Mutating a nanobody against a DUF721 domain-containing protein

The target is a DUF721 domain-containing protein from Actinomycetota, possibly just one domain of it. The site is a mostly helical surface with both hydrophobic and charged side chains.

Target sequence: MTPWQPDPPPDPGPRRLDESLDRLARGIGGPSATALGGVFTRWAEVVGEQVAAHATPLSLASGKLVVSVDHPTWATELRYLQSVVLGRLDEAVGQGVVRSLEVRVRPR

Starting nanobody: DVQLQASGGGSVQAGGSLRLSCVASQNIIIGFLVGWYRQVPGSQRERVALIMGSMIKSAGSVEGRFTISRDNAKNSIYLQMNNLKPEDSAVYYCRAFRSGEYWGQGTQVTVSS

Modelled complex:
């Protein structure tokens, strides 16, 4: 006679909860989130108030900072200055936290 | 009407120095992207040095030899050029941009061997 293993209780919720706990355990709110907040908070300090009036950070993911600018000329020159911006971000929010800069021109 | 007036060019021997000045007719330097560009006849105008906010960068070919600076009280942008080489010979233009773009008329720099 083969003993029947009782089915575990219904667990659709535990599966979803486990996935959320897995994301939490992986530190979704850890140093990357702190660094993201640091970039948005320190942006005007990094690039200066005058530049911050024309260039706004949008997102930071996988070391890529996306910045929106209000004119193609600001985009061209900000790209030229990428190494300077990245160097200042290293000082402001940590070495290697932002590794590349993507500049997008905001549609009018 | 906003104008930029560039000056300070001239002829100099290789290894020499020049200081270019660019004066704005109005107080438009604050909050502007400002820079120096140069052009040799038959070539495109190339960036020499740029100030964007507090950020400064020079072209690699002039790094360590040319220094851009700005004096907001005098509405002026400067380019200190040291250890000049014949390949630095060009017409030098100053530029300012925020929402409109402004160029100086240029000043000739000629470096002889």
């Amino acid at each position: 006679m083969t003993p029947w293993q009782p089915d575990p209780p219904p667990d659709p919720g535990p599966r979803r909860l486990d996935e959320s706990l897995d994301r939490l355990a992986r530190g979704i709110g850890g140093p990357s989130a702190t660094a993201l907040g640091g970039v948005f908070t320190r942006w005007a300090e990094v690039v200066g108030e005058q530049v911050a009036a024309h260039a706004t950070p949008l997102s930071l993911a996988s070391g890529k900072l996306v910045v929106s600018v209000d004119h193609p000329t600001w985009a061209t020159e900000l790209r030229y200055l990428q190494s300077v911006v990245l160097g200042r971000l290293d000082e402001a929010v940590g070495q290697g936290v932002v590794r590349s800069l993507e500049v997008r021109v905001r549609p009018r | 009407d906003v104008q930029l007036q560039a000056s300070g060019g001239g002829s100099v021997q290789a290894g020499g120095s020049l200081r270019l000045s660019c004066v704005a007719s109005q107080n438009i330097i604050i909050g502007f992207l400002v820079g120096w560009y140069r052009q040799v006849p038959g070539s495109q105008r190339e960036r020499v040095a740029l100030i964007m906010g507090s950020m400064i960068k020079s072209a690699g070919s002039v790094e360590g030899r040319f220094t851009i600076s700005r004096d907001n009280a005098k509405n002026s942008i400067y380019l200190q050029m040291n250890n000049l080489k014949p390949e630095d010979s060009a017409v030098y233009y100053c530029r300012a941009f925020r929402s409109g773009e402004y160029w100086g008329q240029g000043t000739q720099v000629t470096v002889s061997s």

Numbering is sequential along each chain, with no antibody scheme, and all mutations are in the binder. The structures are predictions, and every outcome is computed from them rather than measured.

The starting design is the current lead. M55Q replaces a CDR2 methionine lying against target V47, L81, V84, V85 and R88. After this mutation, the binder likely binds far more loosely. No reliable pose emerges, but an amide presumably suits this greasy patch poorly.

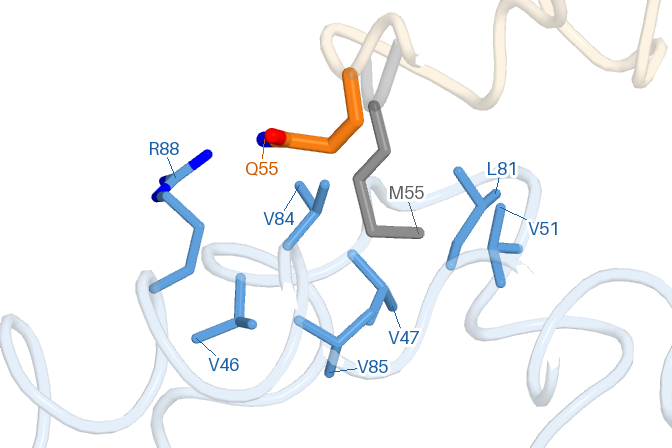
M55Q, old side chain gray and new orange, with target residues including V47, L81 and V85 in blue. In every panel, a dashed line is a polar contact in that particular model; the discussion ignores those that don't recur across predictions.

G31P changes a CDR1 glycine that grazes target Q50 and W74. It is predicted to render the binder more potent, and becomes the current lead. The proline makes no lasting contact, but binder F32 gains packing on target Q50 and W74, while binder M55 shifts from target R88 to V51. Proline may hold the loop in a useful shape.

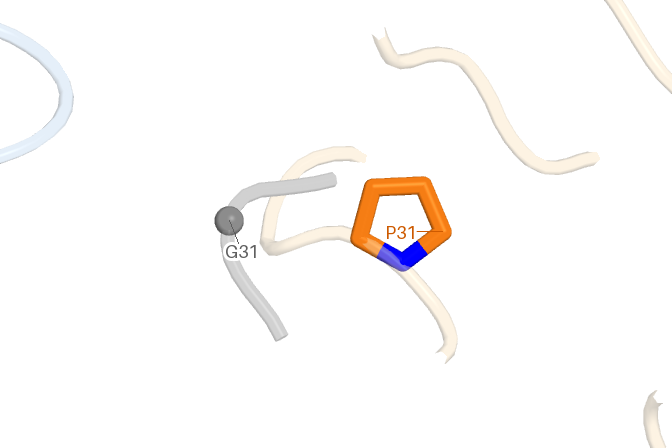
G31P, with the old binder overlaid on the new pose and no target residue near enough to draw.

L50E, I56W and F97V come together. L50 rests on target E77, Y80 and L81, I56 brushes L81 and V84, and F97 covers H71, T73 and W74. Versus the current lead, the variant is predicted to bind far worse. The pose changes, putting V97 on target Y80 and L81. Repulsion between E50 and target E77 is one possible cause.

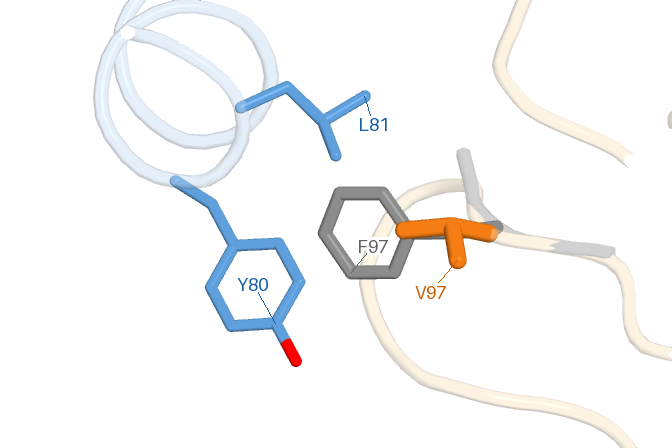
F97V by target Y80 and L81, with the old binder overlaid on the new pose.

F32V shrinks a CDR1 residue touching target Q50, V51, H54 and W74. It does not appreciably alter predicted binding and is not kept. Valine retains Q50 and W74, suggesting the ring is dispensable.

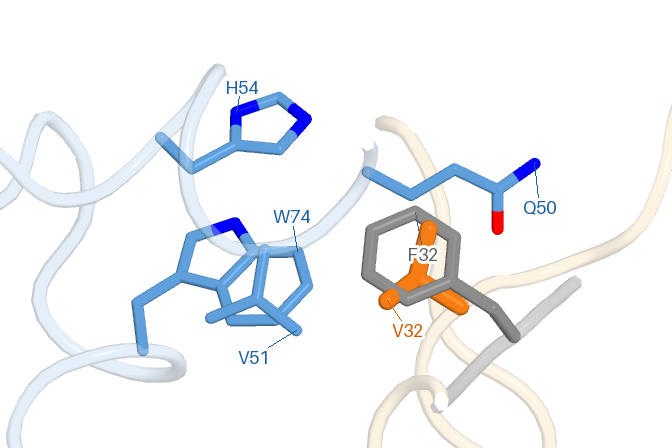
F32V with target Q50, V51, H54 and W74.

G53Y adds a ring where CDR2 skims target Q50 and V51. When it is introduced, the modelled complex is weaker. Tyrosine reaches target V47, G48 and Q50, but binder M55 slips from target V51 back to R88, which may outweigh the added contact.

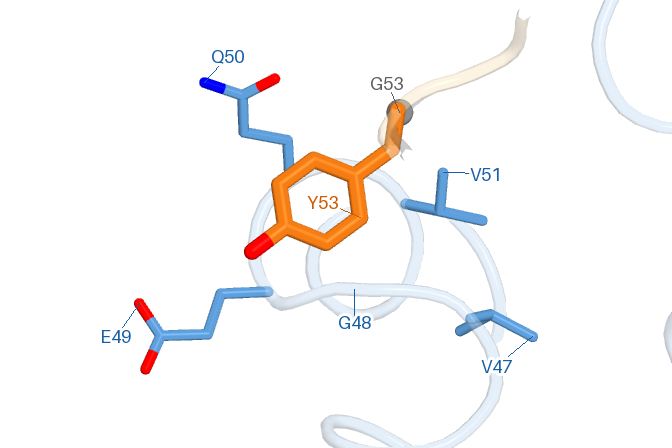
G53Y near target V47, G48, Q50 and V51.

M55Y replaces the methionine now nestled among target V47, V51, L81, V84 and V85. Afterward the binder likely binds far more loosely, with no dependable pose. Taken with M55Q, this suggests the patch needs something both nonpolar and flexible.

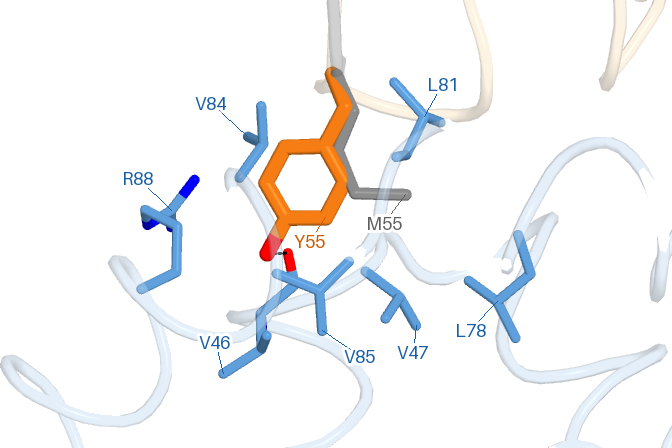
M55Y among target V47, L81, V84, V85 and R88.

L50I, G53R and S54G alter the leucine on target E77, Y80 and L81, the glycine near Q50, and a serine hydrogen-bonded to R88. They are predicted to render the binder far less potent. Without a trustworthy pose, the contacts cannot say why.

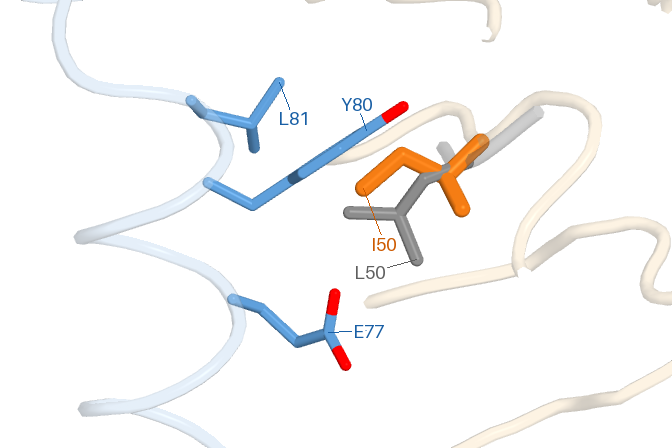
L50I with target E77, Y80 and L81.

F32L, M52Q and G53I change the ring on target W74, the same glycine, and a methionine contacting target V51, W74, E77, L78 and L81. Against the current lead, this variant is expected to bind far worse. No pose is convincing. Polarity at 52 or bulk at 53 could be responsible.

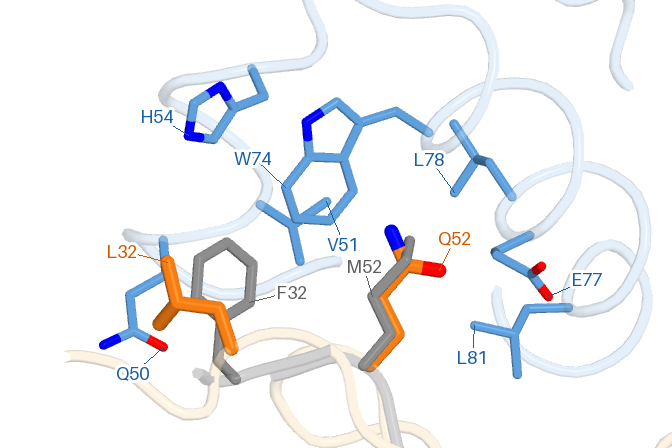
M52Q and F32L overlaid on the earlier pose, near target V51, W74, L78 and L81.

F32E, L50I and K57Y replace that ring, the leucine on target E77, Y80 and L81, and a lysine that lies along Y80 and L81 and hydrogen-bonds to the Y80 backbone. Together they sharply reduce predicted binding. E32 gains a hydrogen bond to target H54, but I50 makes only glancing contact and Y57 loses the backbone bond. The losses around Y80 may dominate.

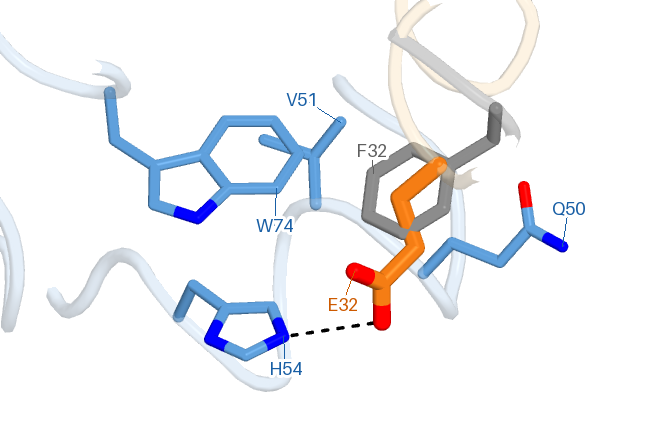
F32E with target Q50, V51, H54 and W74.

G53N puts a modest side chain on the glycine beside target Q50 and V51. With it, the computed complex is weaker. Asparagine only grazes the target, and binder M55 shifts as it does with G53Y, so glycine probably helps the loop seat that methionine.

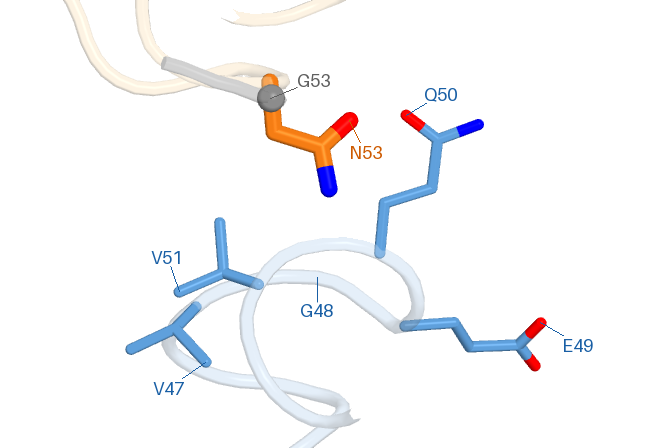
G53N near target V47, G48, Q50 and V51.

L33R, G53N and S58P change a leucine on target W74 and E77, that glycine, and a serine brushing Y80. After these mutations, the binder likely binds far more loosely. No clear pose is found, and G53N alone costs less, so the other mutations probably contribute.

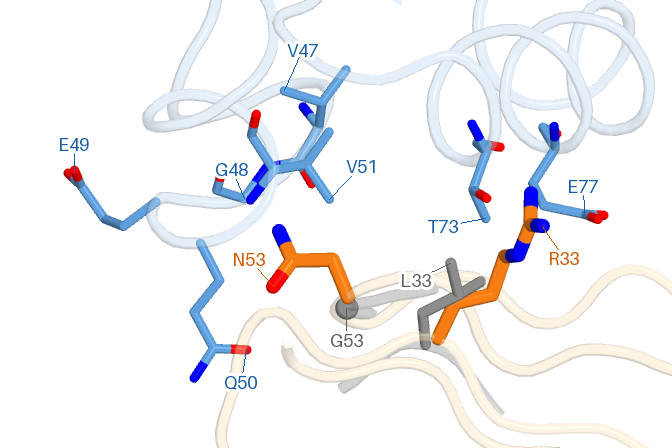
L33R and G53N overlaid on the earlier pose, near target Q50, V51, T73 and E77.

F97T removes the CDR3 ring lying on target H71, T73 and W74. It is predicted to render the binder far less potent. Threonine merely brushes T73, so losing contact with W74 may be part of the cost.

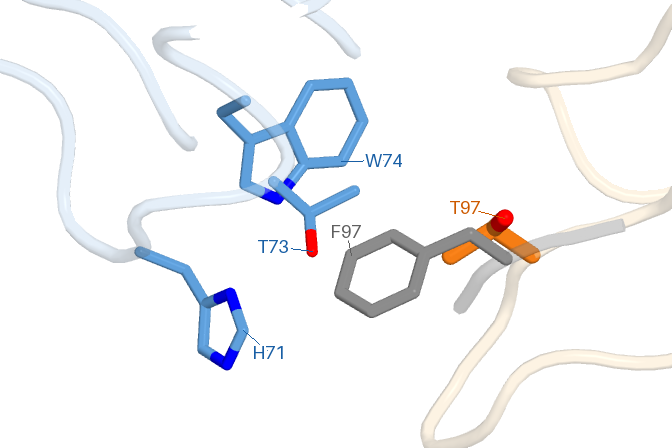
F97T with target H71, T73 and W74.

F32L, now alone, replaces the ring on target Q50, V51, H54 and W74. Versus the current lead it is predicted to bind better, and it is carried forward with G31P. Leucine keeps Q50, V51 and W74. It may fit more comfortably than phenylalanine while still reaching V51, which valine misses.

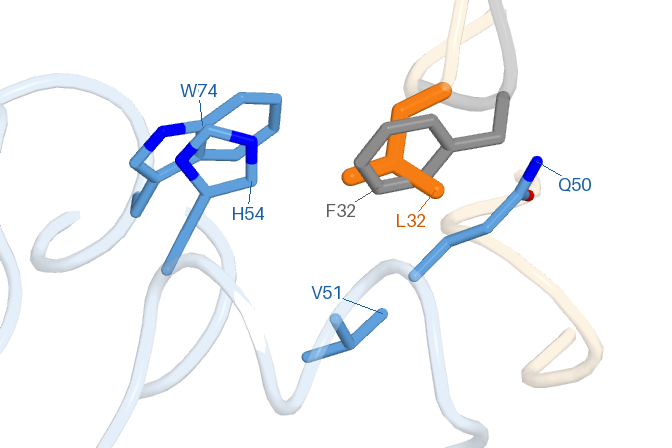
F32L with target Q50, V51, H54 and W74.

S54Y, A59I and R98I change the serine bonded to target R88, an alanine grazing Y80, and an arginine skimming Q50 and W74. In this binder, they greatly reduce predicted binding. Y54 gains packing and a backbone bond to target V47 but loses the hydrogen bonds to R88, a plausible though unisolated cause.

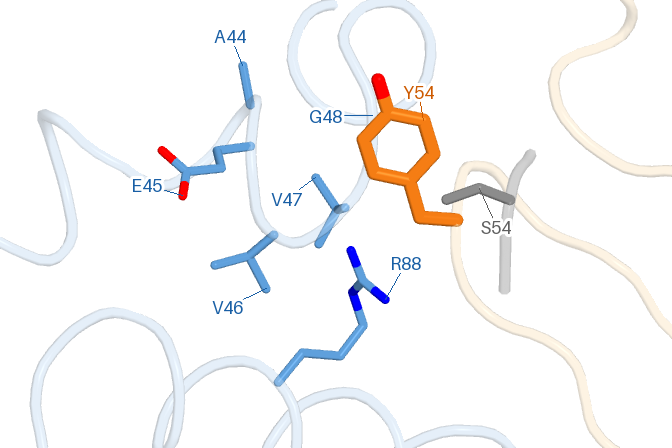
S54Y near target E45, V47, G48 and R88.

S54D makes that R88-bonded serine an acid. When it is introduced, the modelled complex is about as tight, and the current lead stays. Aspartate keeps the backbone bond and forms a salt bridge with target R88, perhaps worth no more than the hydrogen bond it replaces.

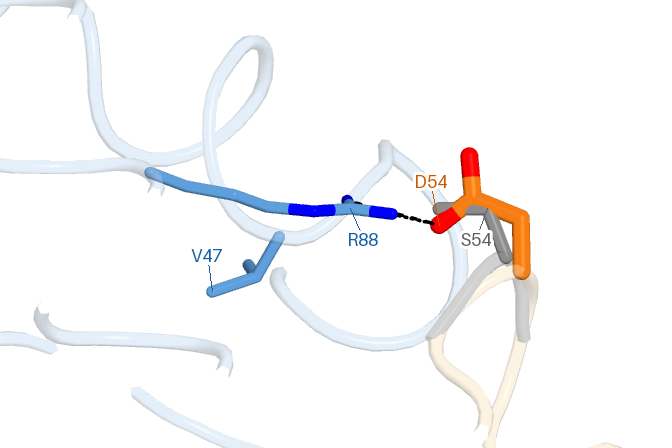
S54D with target V47 and R88.

R98K swaps the CDR3 arginine lightly touching target Q50 and W74. Afterward the binder likely binds as before, and the mutation is not kept. Lysine finds no stable contact, suggesting this side chain contributes little.

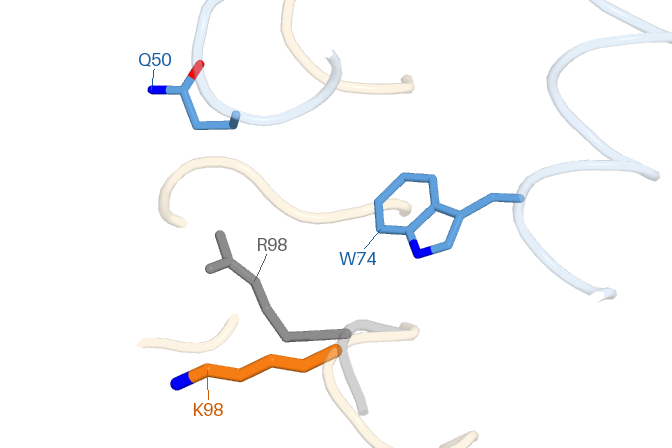
R98K near target Q50 and W74.

S54N, S58N and R98K alter the serines by target R88 and Y80, plus that arginine. They are predicted to leave the binder neither more nor less potent, so the current lead stands. N54 preserves the hydrogen bonds to R88 and the others stay peripheral, which probably explains the tie.

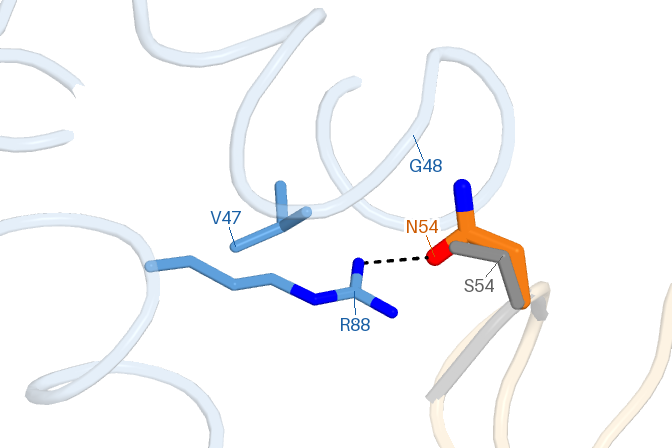
S54N with target V47, G48 and R88.

L33N replaces a CDR1 leucine resting on target E77. Versus the current lead, it is expected to bind far worse. N33 contacts target W74 instead, and although CDR3 gains contacts, binder L32 loses its packing on target Q50, V51 and W74. L33 seems to position its neighbour.

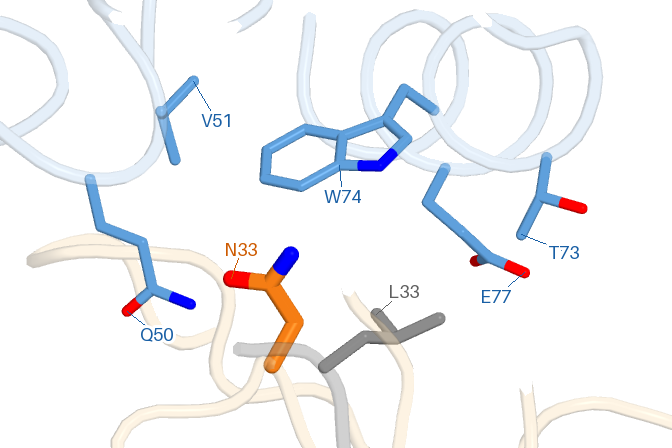
L33N near target Q50, V51, W74 and E77.

I30N, S54D and F97N change an isoleucine with no lasting target contact, the serine bonded to target R88, and the ring on H71, T73 and W74. Together they boost predicted binding and are kept. N30 grazes target Q50, D54 forms a salt bridge with R88, N97 holds W74, and binder L32 gains target H54. Keeping W74 may distinguish asparagine from threonine at 97, but S54D alone is neutral and neither other mutation is isolated, so the credit stays with the set.

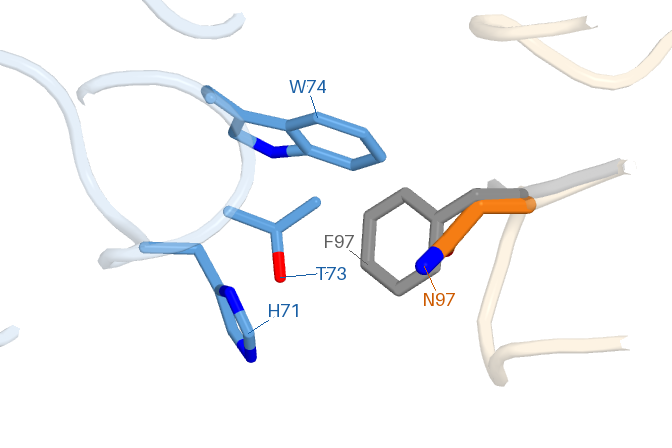
F97N with target H71, T73 and W74.

The best design overall carries I30N, G31P, F32L, S54D and F97N. It is predicted to bind far better than the start, with a confidently modelled interface.

Final sequence: DVQLQASGGGSVQAGGSLRLSCVASQNIINPLLVGWYRQVPGSQRERVALIMGDMIKSAGSVEGRFTISRDNAKNSIYLQMNNLKPEDSAVYYCRANRSGEYWGQGTQVTVSS

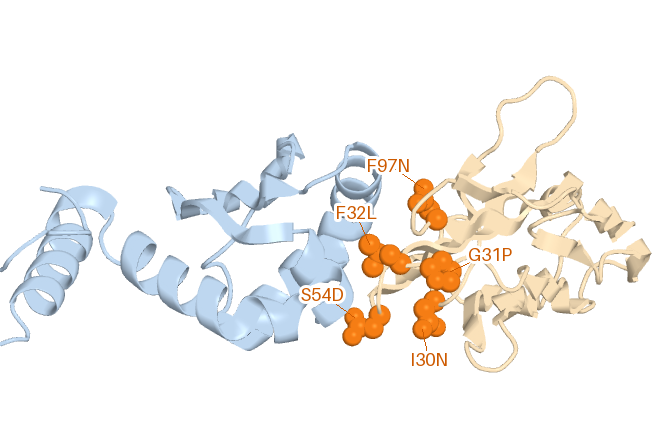
The final complex, target pale blue and binder pale orange, with mutated side chains as orange spheres.

For this target, the predictions favor a nonpolar core on the binder: L32 and L33 around target W74, L50 and M52 against target L81, and M55 among the target's valines. Polar contacts surround it. Binder R47 and R95, never varied here, form salt bridges with target E77, and binder K57 bonds to the target's Y80 backbone. Position 54 accepts serine, asparagine or aspartate as a partner for target R88.

The predictions also favor proline at binder position 31 and glycine at 53, probably for loop shape, and a residue at 97 that stays on target W74. They argue against glutamine or tyrosine at 55, asparagine at 33, threonine at 97, and added bulk in CDR2 that gains contacts while disturbing those already there.